# Side-chain edits in a minibinder against a Pikeienuella antibiotic biosynthesis monooxygenase

The target was an antibiotic biosynthesis monooxygenase from Pikeienuella.

Target sequence: MIVITGEIEFHPEDAWPAMSAALAMMESSAAEDGCFVYRFYADILNPRRFRVYEEWRDEAALQAHFRSPHMAVFQEKLGKLRVLDRRLYRMSVDVVASLGAGAGGV

Starting binder sequence: SYEEEFERLKRRFEAAAKAGDLEEMARVRRDGLAFLSALAEKEDDPSVSEAERKRLFMKRLQLSPRLIAFARPIRRAKERARQ

All structures and effects on binding were computed with a structure prediction model, and none was measured.

## The face around target Trp16 and Glu27

Step 1 changed binder leucine 33 to valine and phenylalanine 57 to leucine, leaving predicted binding about the same. In helix 2, Leu33 had rested against target Glu27 and Ser28, whereas valine only grazed Ser28. In helix 3, Leu57 still met target Trp16, Met19 and Ser20 but no longer reached Leu23. The smaller hydrophobic side chains seemed tolerated, but only edits that came out ahead were carried forward.

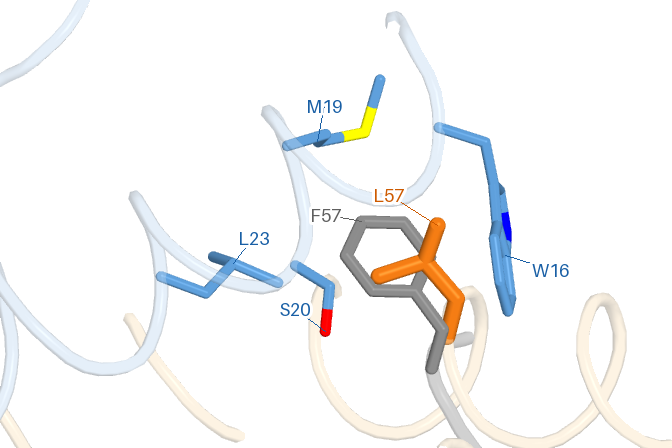
Phenylalanine 57 to leucine beside target Trp16, Met19, Ser20 and Leu23, with the old side chain gray, the new one orange and target residues blue. These views use one predicted model apiece and draw its polar contacts as dashes; the text counts only contacts that most of the models share.

Step 2, isoleucine 68 to methionine in binder helix 3, was predicted to diminish binding. Methionine kept the contacts with target Met26 and Ala30 and added Glu27, while binder Leu67 lost its own contact with Glu27. A flexible chain may suit this spot less well than a compact, branched one.

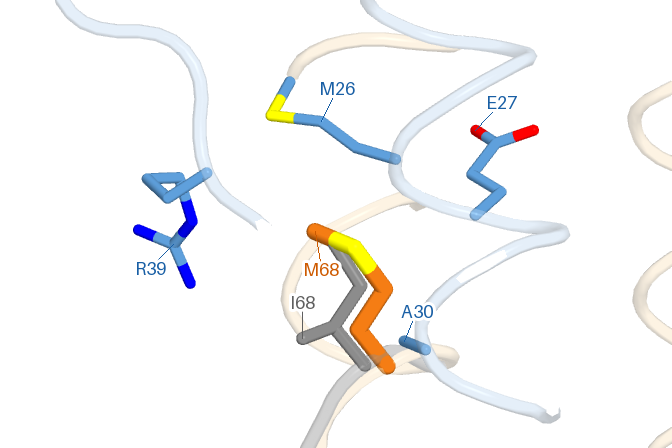
Isoleucine 68 to methionine, with target Met26, Glu27, Ala30 and Arg39.

In step 3, binder lysine 54 to leucine and serine 64 to glutamate together came out far behind in the prediction. Lys54 had lain against target Trp16, and Ser64 had touched target Leu23 and hydrogen-bonded to Glu27. The variant could not be placed reliably on the target. Repulsion between the new carboxylate and Glu27 is plausible, although neither edit was tested alone.

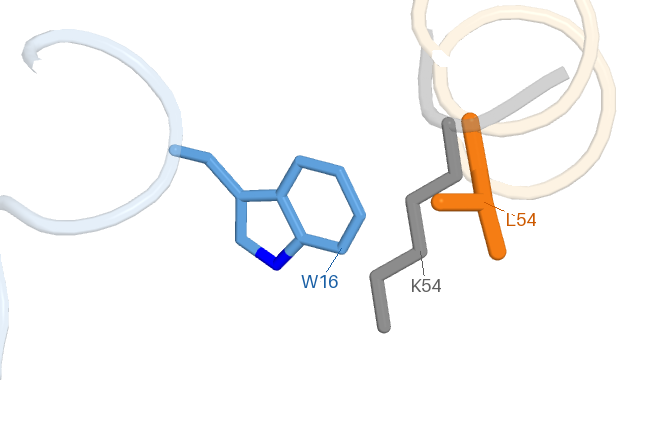
Lysine 54 to leucine near target Trp16, with the variant overlaid on the earlier design's pose.

Step 4 changed leucine 67 to tyrosine in binder helix 3 and was predicted to boost binding. Like leucine, tyrosine lay against target Glu27, but it also hydrogen-bonded to that residue's backbone. Binder Arg53 meanwhile gained contact with target Trp16. The ring may have offered a broader surface to the nonpolar stem of Glu27. This variant became the best design so far, and Tyr67 was carried forward.

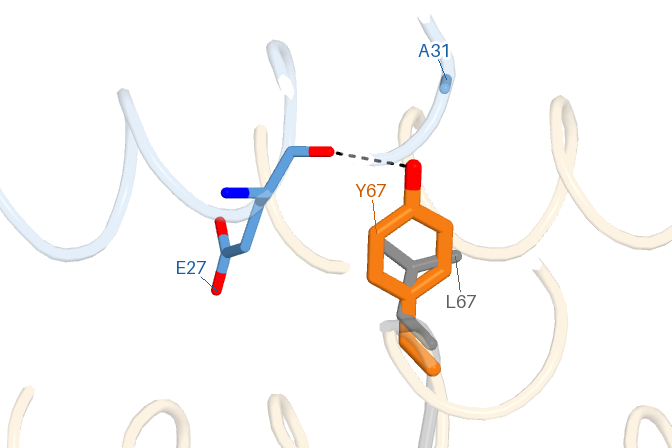
Leucine 67 to tyrosine, with target Glu27 and Ala31.

## The rim and binder helix 2

Binder glutamate 50 to leucine, in step 5, was predicted to diminish binding greatly. Neither residue contacted the target consistently, yet the binder shifted. Its Tyr67 lost the hydrogen bond to the backbone of target Glu27, and its Arg60 formed a salt bridge with that glutamate. Direct contacts did not explain why this position mattered.

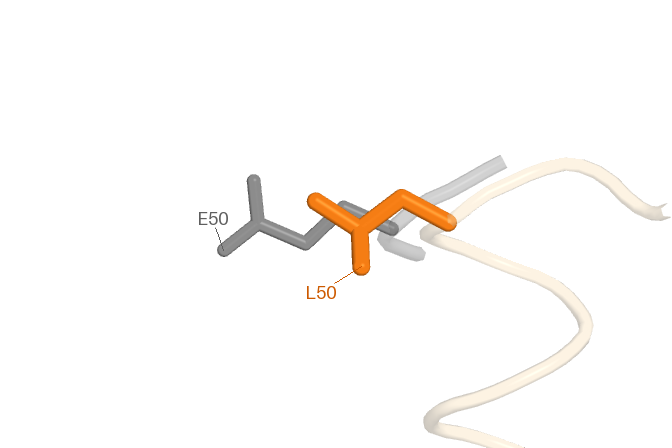
Glutamate 50 to leucine, with no target residue near enough to draw.

Step 6 combined arginine 29 to methionine with leucine 36 to lysine in binder helix 2, and the pair fell far behind in the prediction. Arg29 had touched target Ala31 and Leu36 target Glu27, but the variant had no dependable modelled placement. A lysine near Glu27 might have been expected to attract it, so matching charges was evidently not enough. Either edit could have caused the loss.

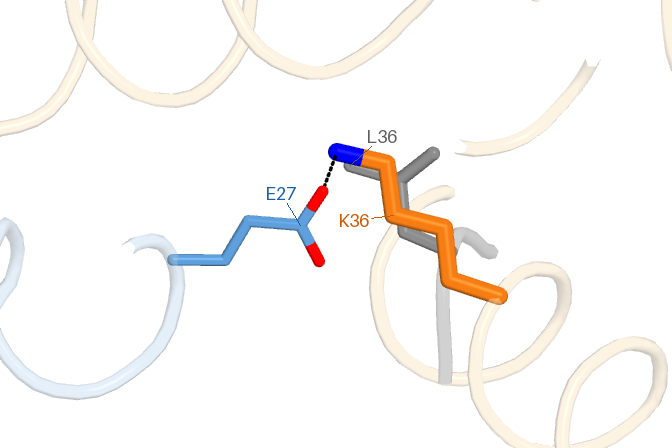
Leucine 36 to lysine, with target Glu27.

In step 7, binder leucine 36 to phenylalanine and glutamate 43 to aspartate were predicted to diminish binding sharply. Phe36 still met target Glu27, and Asp43 kept the hydrogen bond to target Ser20. The binder moved, however, losing its Tyr67 hydrogen bond and the contacts of its Arg29 with target Ala31 and its Arg53 with target Trp16. Accommodating the bulkier ring, the shorter acid or both may have displaced it.

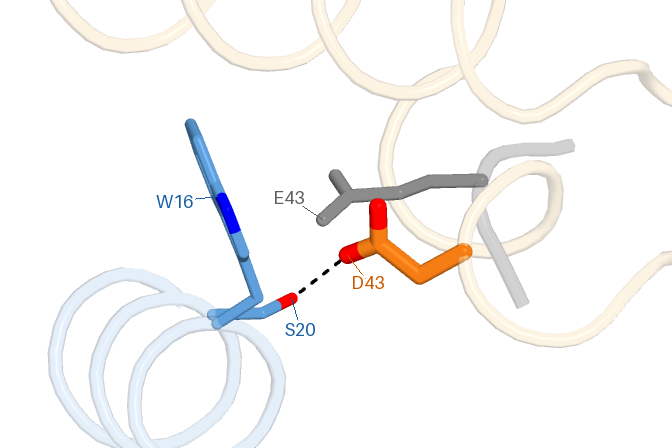
Glutamate 43 to aspartate, with target Trp16 and Ser20.

## Target Ser20, Leu23 and their surroundings

Step 8, leucine 61 to tyrosine in binder helix 3, came out far behind in the prediction. Leucine had only brushed target Leu23, whereas tyrosine pressed against both Met19 and Leu23. Binder Arg60 and Ser64 lost contact with Leu23, and binder Tyr67 lost its hydrogen bond. The large ring probably gained its contacts at the expense of its neighbors.

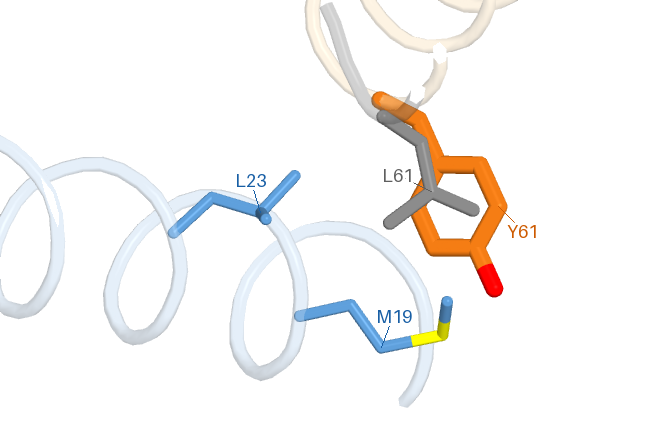
Leucine 61 to tyrosine, with target Met19 and Leu23.

Changing binder methionine 58 to glutamine in step 9 made no appreciable difference to predicted binding. Neither side chain at this helix 3 position engaged the target steadily, which may be why a polar replacement was tolerated.

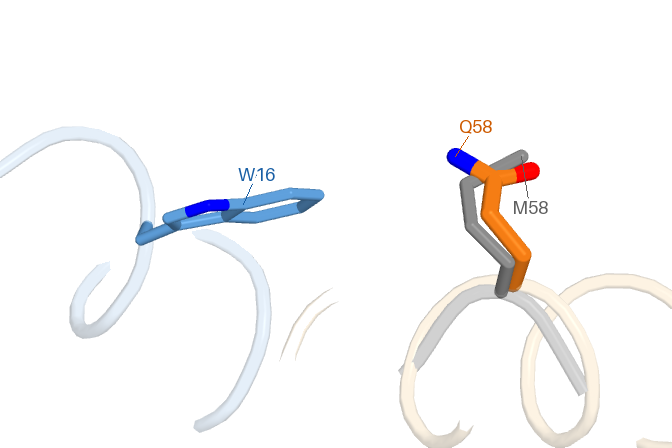
Methionine 58 to glutamine, with target Trp16.

Step 10 changed arginine 60 to isoleucine in binder helix 3 and was predicted to diminish binding severely. Arginine had hydrogen-bonded to the side chain and backbone of target Ser20 while lying along Leu23. The variant's position on the target was uncertain, plausibly because isoleucine lacks both the reach and the donor groups for those bonds.

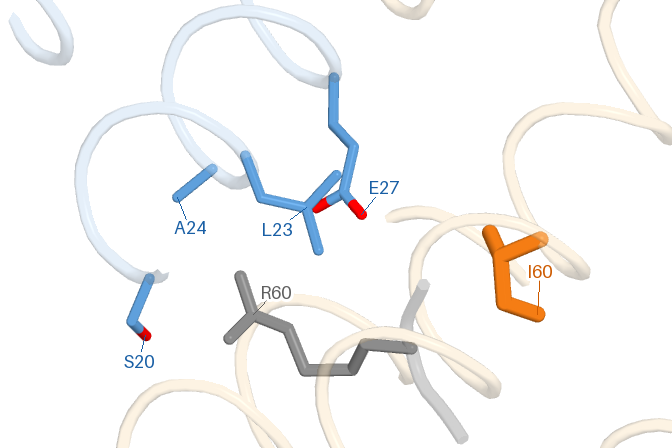
Arginine 60 to isoleucine, overlaid on the earlier design's pose, with target Ser20, Leu23, Ala24 and Glu27.

In step 11, glutamate 41 to arginine in binder helix 2 came out about level in the prediction. The position made no lasting target contact with either charge. Binder Arg53 lost touch with target Trp16, suggesting that this contact contributed little.

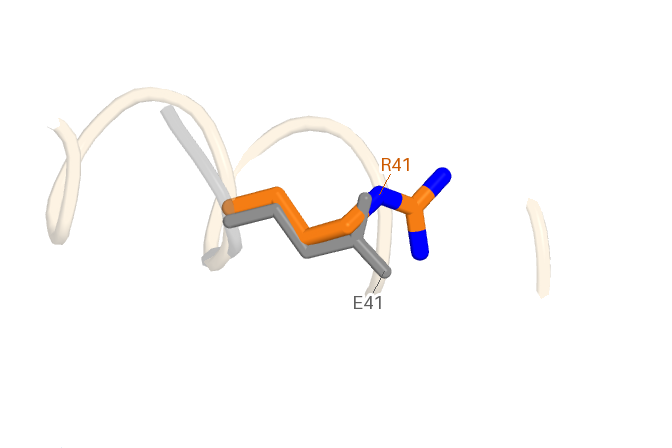
Glutamate 41 to arginine, with no target residue close enough to show.

Step 12 paired binder arginine 29 to valine with glutamate 43 to valine, and predicted binding diminished greatly. Val29 scarcely reached target Ala31, and Val43 exchanged the hydrogen bond to target Ser20 for contact with Trp16. The binder shifted, and its Tyr67 again lost its hydrogen bond. The missing Ser20 bond or valine's poor fit in helices could have contributed, but the edits were not separated.

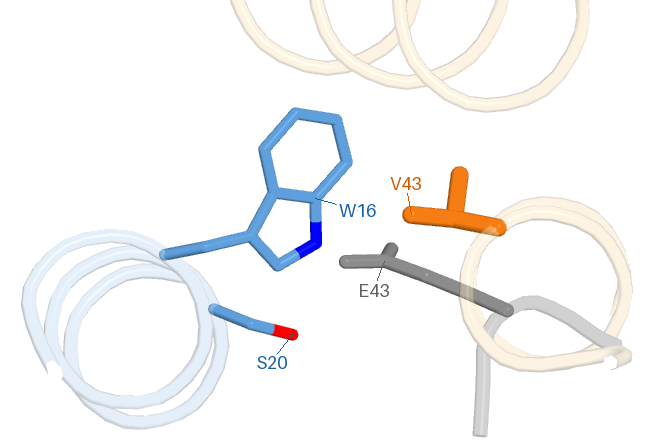
Glutamate 43 to valine, with target Trp16 and Ser20.

## Binder helix 3 along the target helix

Binder tyrosine 67 to asparagine, in step 13, came out behind in the prediction. Asparagine still touched target Glu27 but hydrogen-bonded to its side chain instead of its backbone. A small polar group apparently could not stand in for the ring.

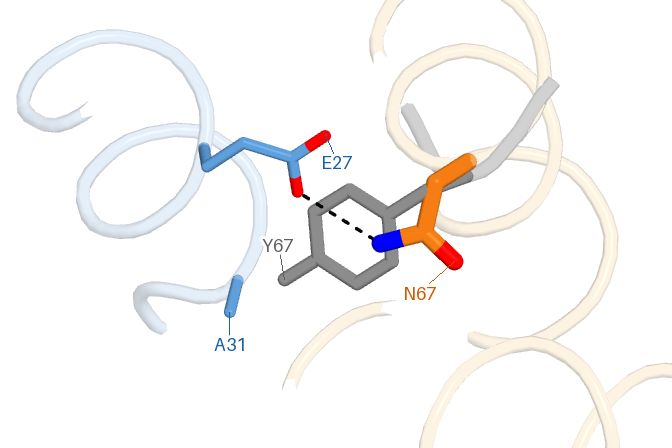
Tyrosine 67 to asparagine, with target Glu27 and Ala31.

Step 14 changed binder lysine 54 to isoleucine, an edit predicted to diminish binding. In the best design so far, lysine only skimmed target Trp16. Isoleucine made fuller contact with that ring, while binder Arg53 lost contact with it. Since the same loss was harmless in step 11, the contacts did not readily explain the result.

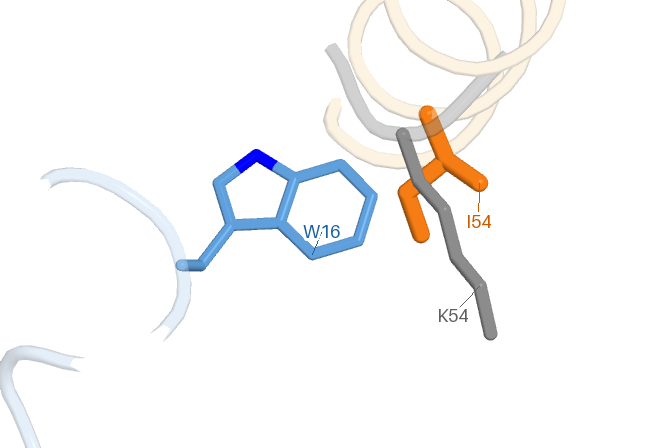
Lysine 54 to isoleucine, with target Trp16.

With binder tyrosine 67 to phenylalanine in step 15, predicted binding was essentially unchanged. Phenylalanine stayed against target Glu27 but had no hydroxyl to bond to its backbone. Together with the poorer predictions for leucine and asparagine, this suggested that the aromatic ring supplied most of the gain in step 4. Tyr67 was retained.

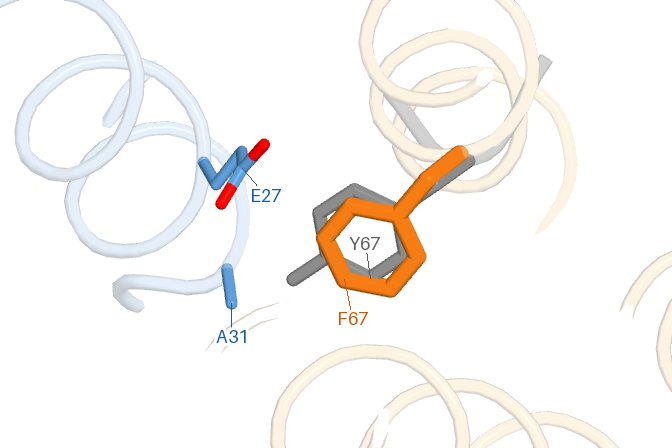
Tyrosine 67 to phenylalanine, with target Glu27 and Ala31.

Step 16, binder arginine 60 to glutamine, finished far behind in the prediction. Glutamine kept contact with target Leu23 but hydrogen-bonded to Glu27 rather than Ser20. In the shifted complex, binder Glu43 and Phe57 also lost their interactions with Ser20, and binder Tyr67 lost its hydrogen bond. As in step 10, arginine's length and multiple donors appeared necessary to anchor this region.

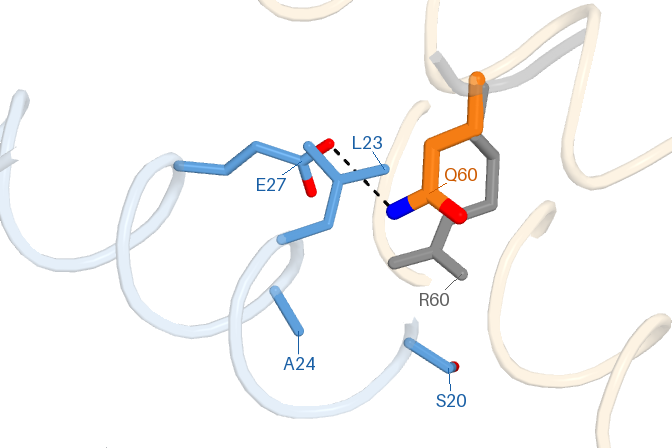
Arginine 60 to glutamine, with target Ser20, Leu23, Ala24 and Glu27.

In step 17, binder lysine 54 to leucine and tyrosine 67 to arginine were predicted to diminish binding drastically. The original residues had grazed target Trp16 and held target Glu27, respectively, but the new complex was too uncertain for contacts to be assigned. Both edits may have hurt, since a hydrophobic residue at 54 and a nonaromatic one at 67 had each been unfavorable alone.

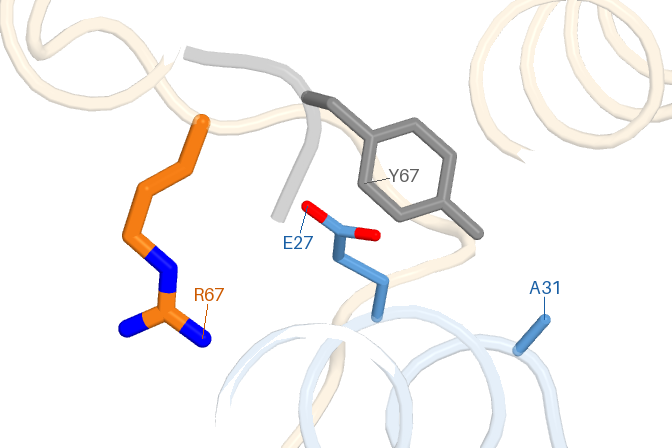
Tyrosine 67 to arginine, overlaid on the earlier design's pose, with target Glu27 and Ala31.

## The helix 2 flank

Step 18 changed arginine 29 to glutamine and alanine 40 to aspartate in binder helix 2, and came out ahead in the prediction. Gln29 preserved the contact with target Ala31. Where alanine had made no steady contact, Asp40 formed a salt bridge with target Lys77. Binder Arg60 also paired with target Glu27 and binder Lys78 with target Asp33, although binder Arg53 and Ser64 lost contact with target Trp16 and Leu23, respectively.

Added negative charge beside Lys77 is a plausible reason for the gain, but neither edit was isolated. The Arg60 salt bridge had also appeared in unfavorable steps 5, 7 and 12, so it did not guarantee improvement. Both edits were carried forward into the new best design so far.

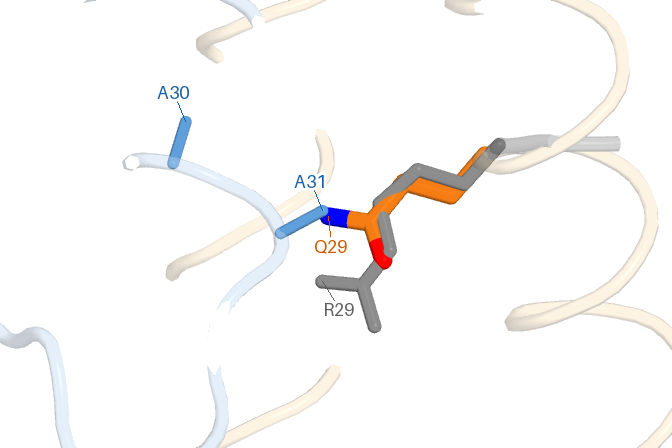
Arginine 29 to glutamine, with target Ala30 and Ala31.

Step 19, binder alanine 26 to leucine with lysine 42 to leucine, left the prediction about where it was. Neither helix 2 position touched the target consistently before or after, so the added hydrophobic surface presumably found no partner there. These edits were not kept.

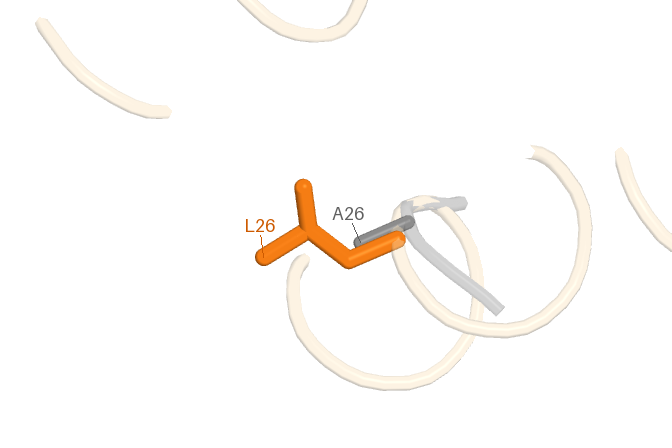
Alanine 26 to leucine, with no target residue within drawing distance.

## The whole interface

The best design overall carried leucine 67 to tyrosine, arginine 29 to glutamine and alanine 40 to aspartate. It came out far ahead of the starting design in the prediction, and its interface was modelled with confidence.

Final binder sequence: SYEEEFERLKRRFEAAAKAGDLEEMARVQRDGLAFLSALDEKEDDPSVSEAERKRLFMKRLQLSPRYIAFARPIRRAKERARQ

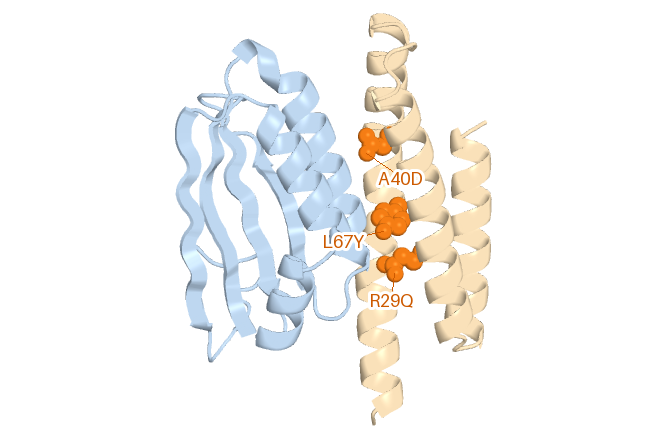
The final complex, with the target pale blue, the binder pale orange and side chains that differ from the start as orange spheres.

The predictions favored a binder that followed the target helix from Trp16 to Ala31. On binder helix 3, they favored arginine at 60, hydrogen-bonded to target Ser20, and tyrosine or phenylalanine at 67, against target Glu27. Binder Leu61, Ile68 and Lys54 were preferred to the replacements tried, while hydrophobic positions 33 and 57 tolerated smaller side chains.

On evidence from paired edits only, the predictions also favored binder Ser64 and Leu36 at target Glu27, binder Glu43 at target Ser20, and binder Gln29 together with Asp40. Complementary charges lined the edges of the final model, where binder Asp40 and Asp44 met target Lys77 and binder Lys78 met target Asp33.

The predictions argued against replacing binder Arg60, placing a bulky ring at 61, removing the ring at 67, or making 50 or 54 hydrophobic, and possibly against an acid at 64. Added local contact was not enough when it came with a shifted binder or disrupted hydrogen bonds around target Ser20 and Glu27.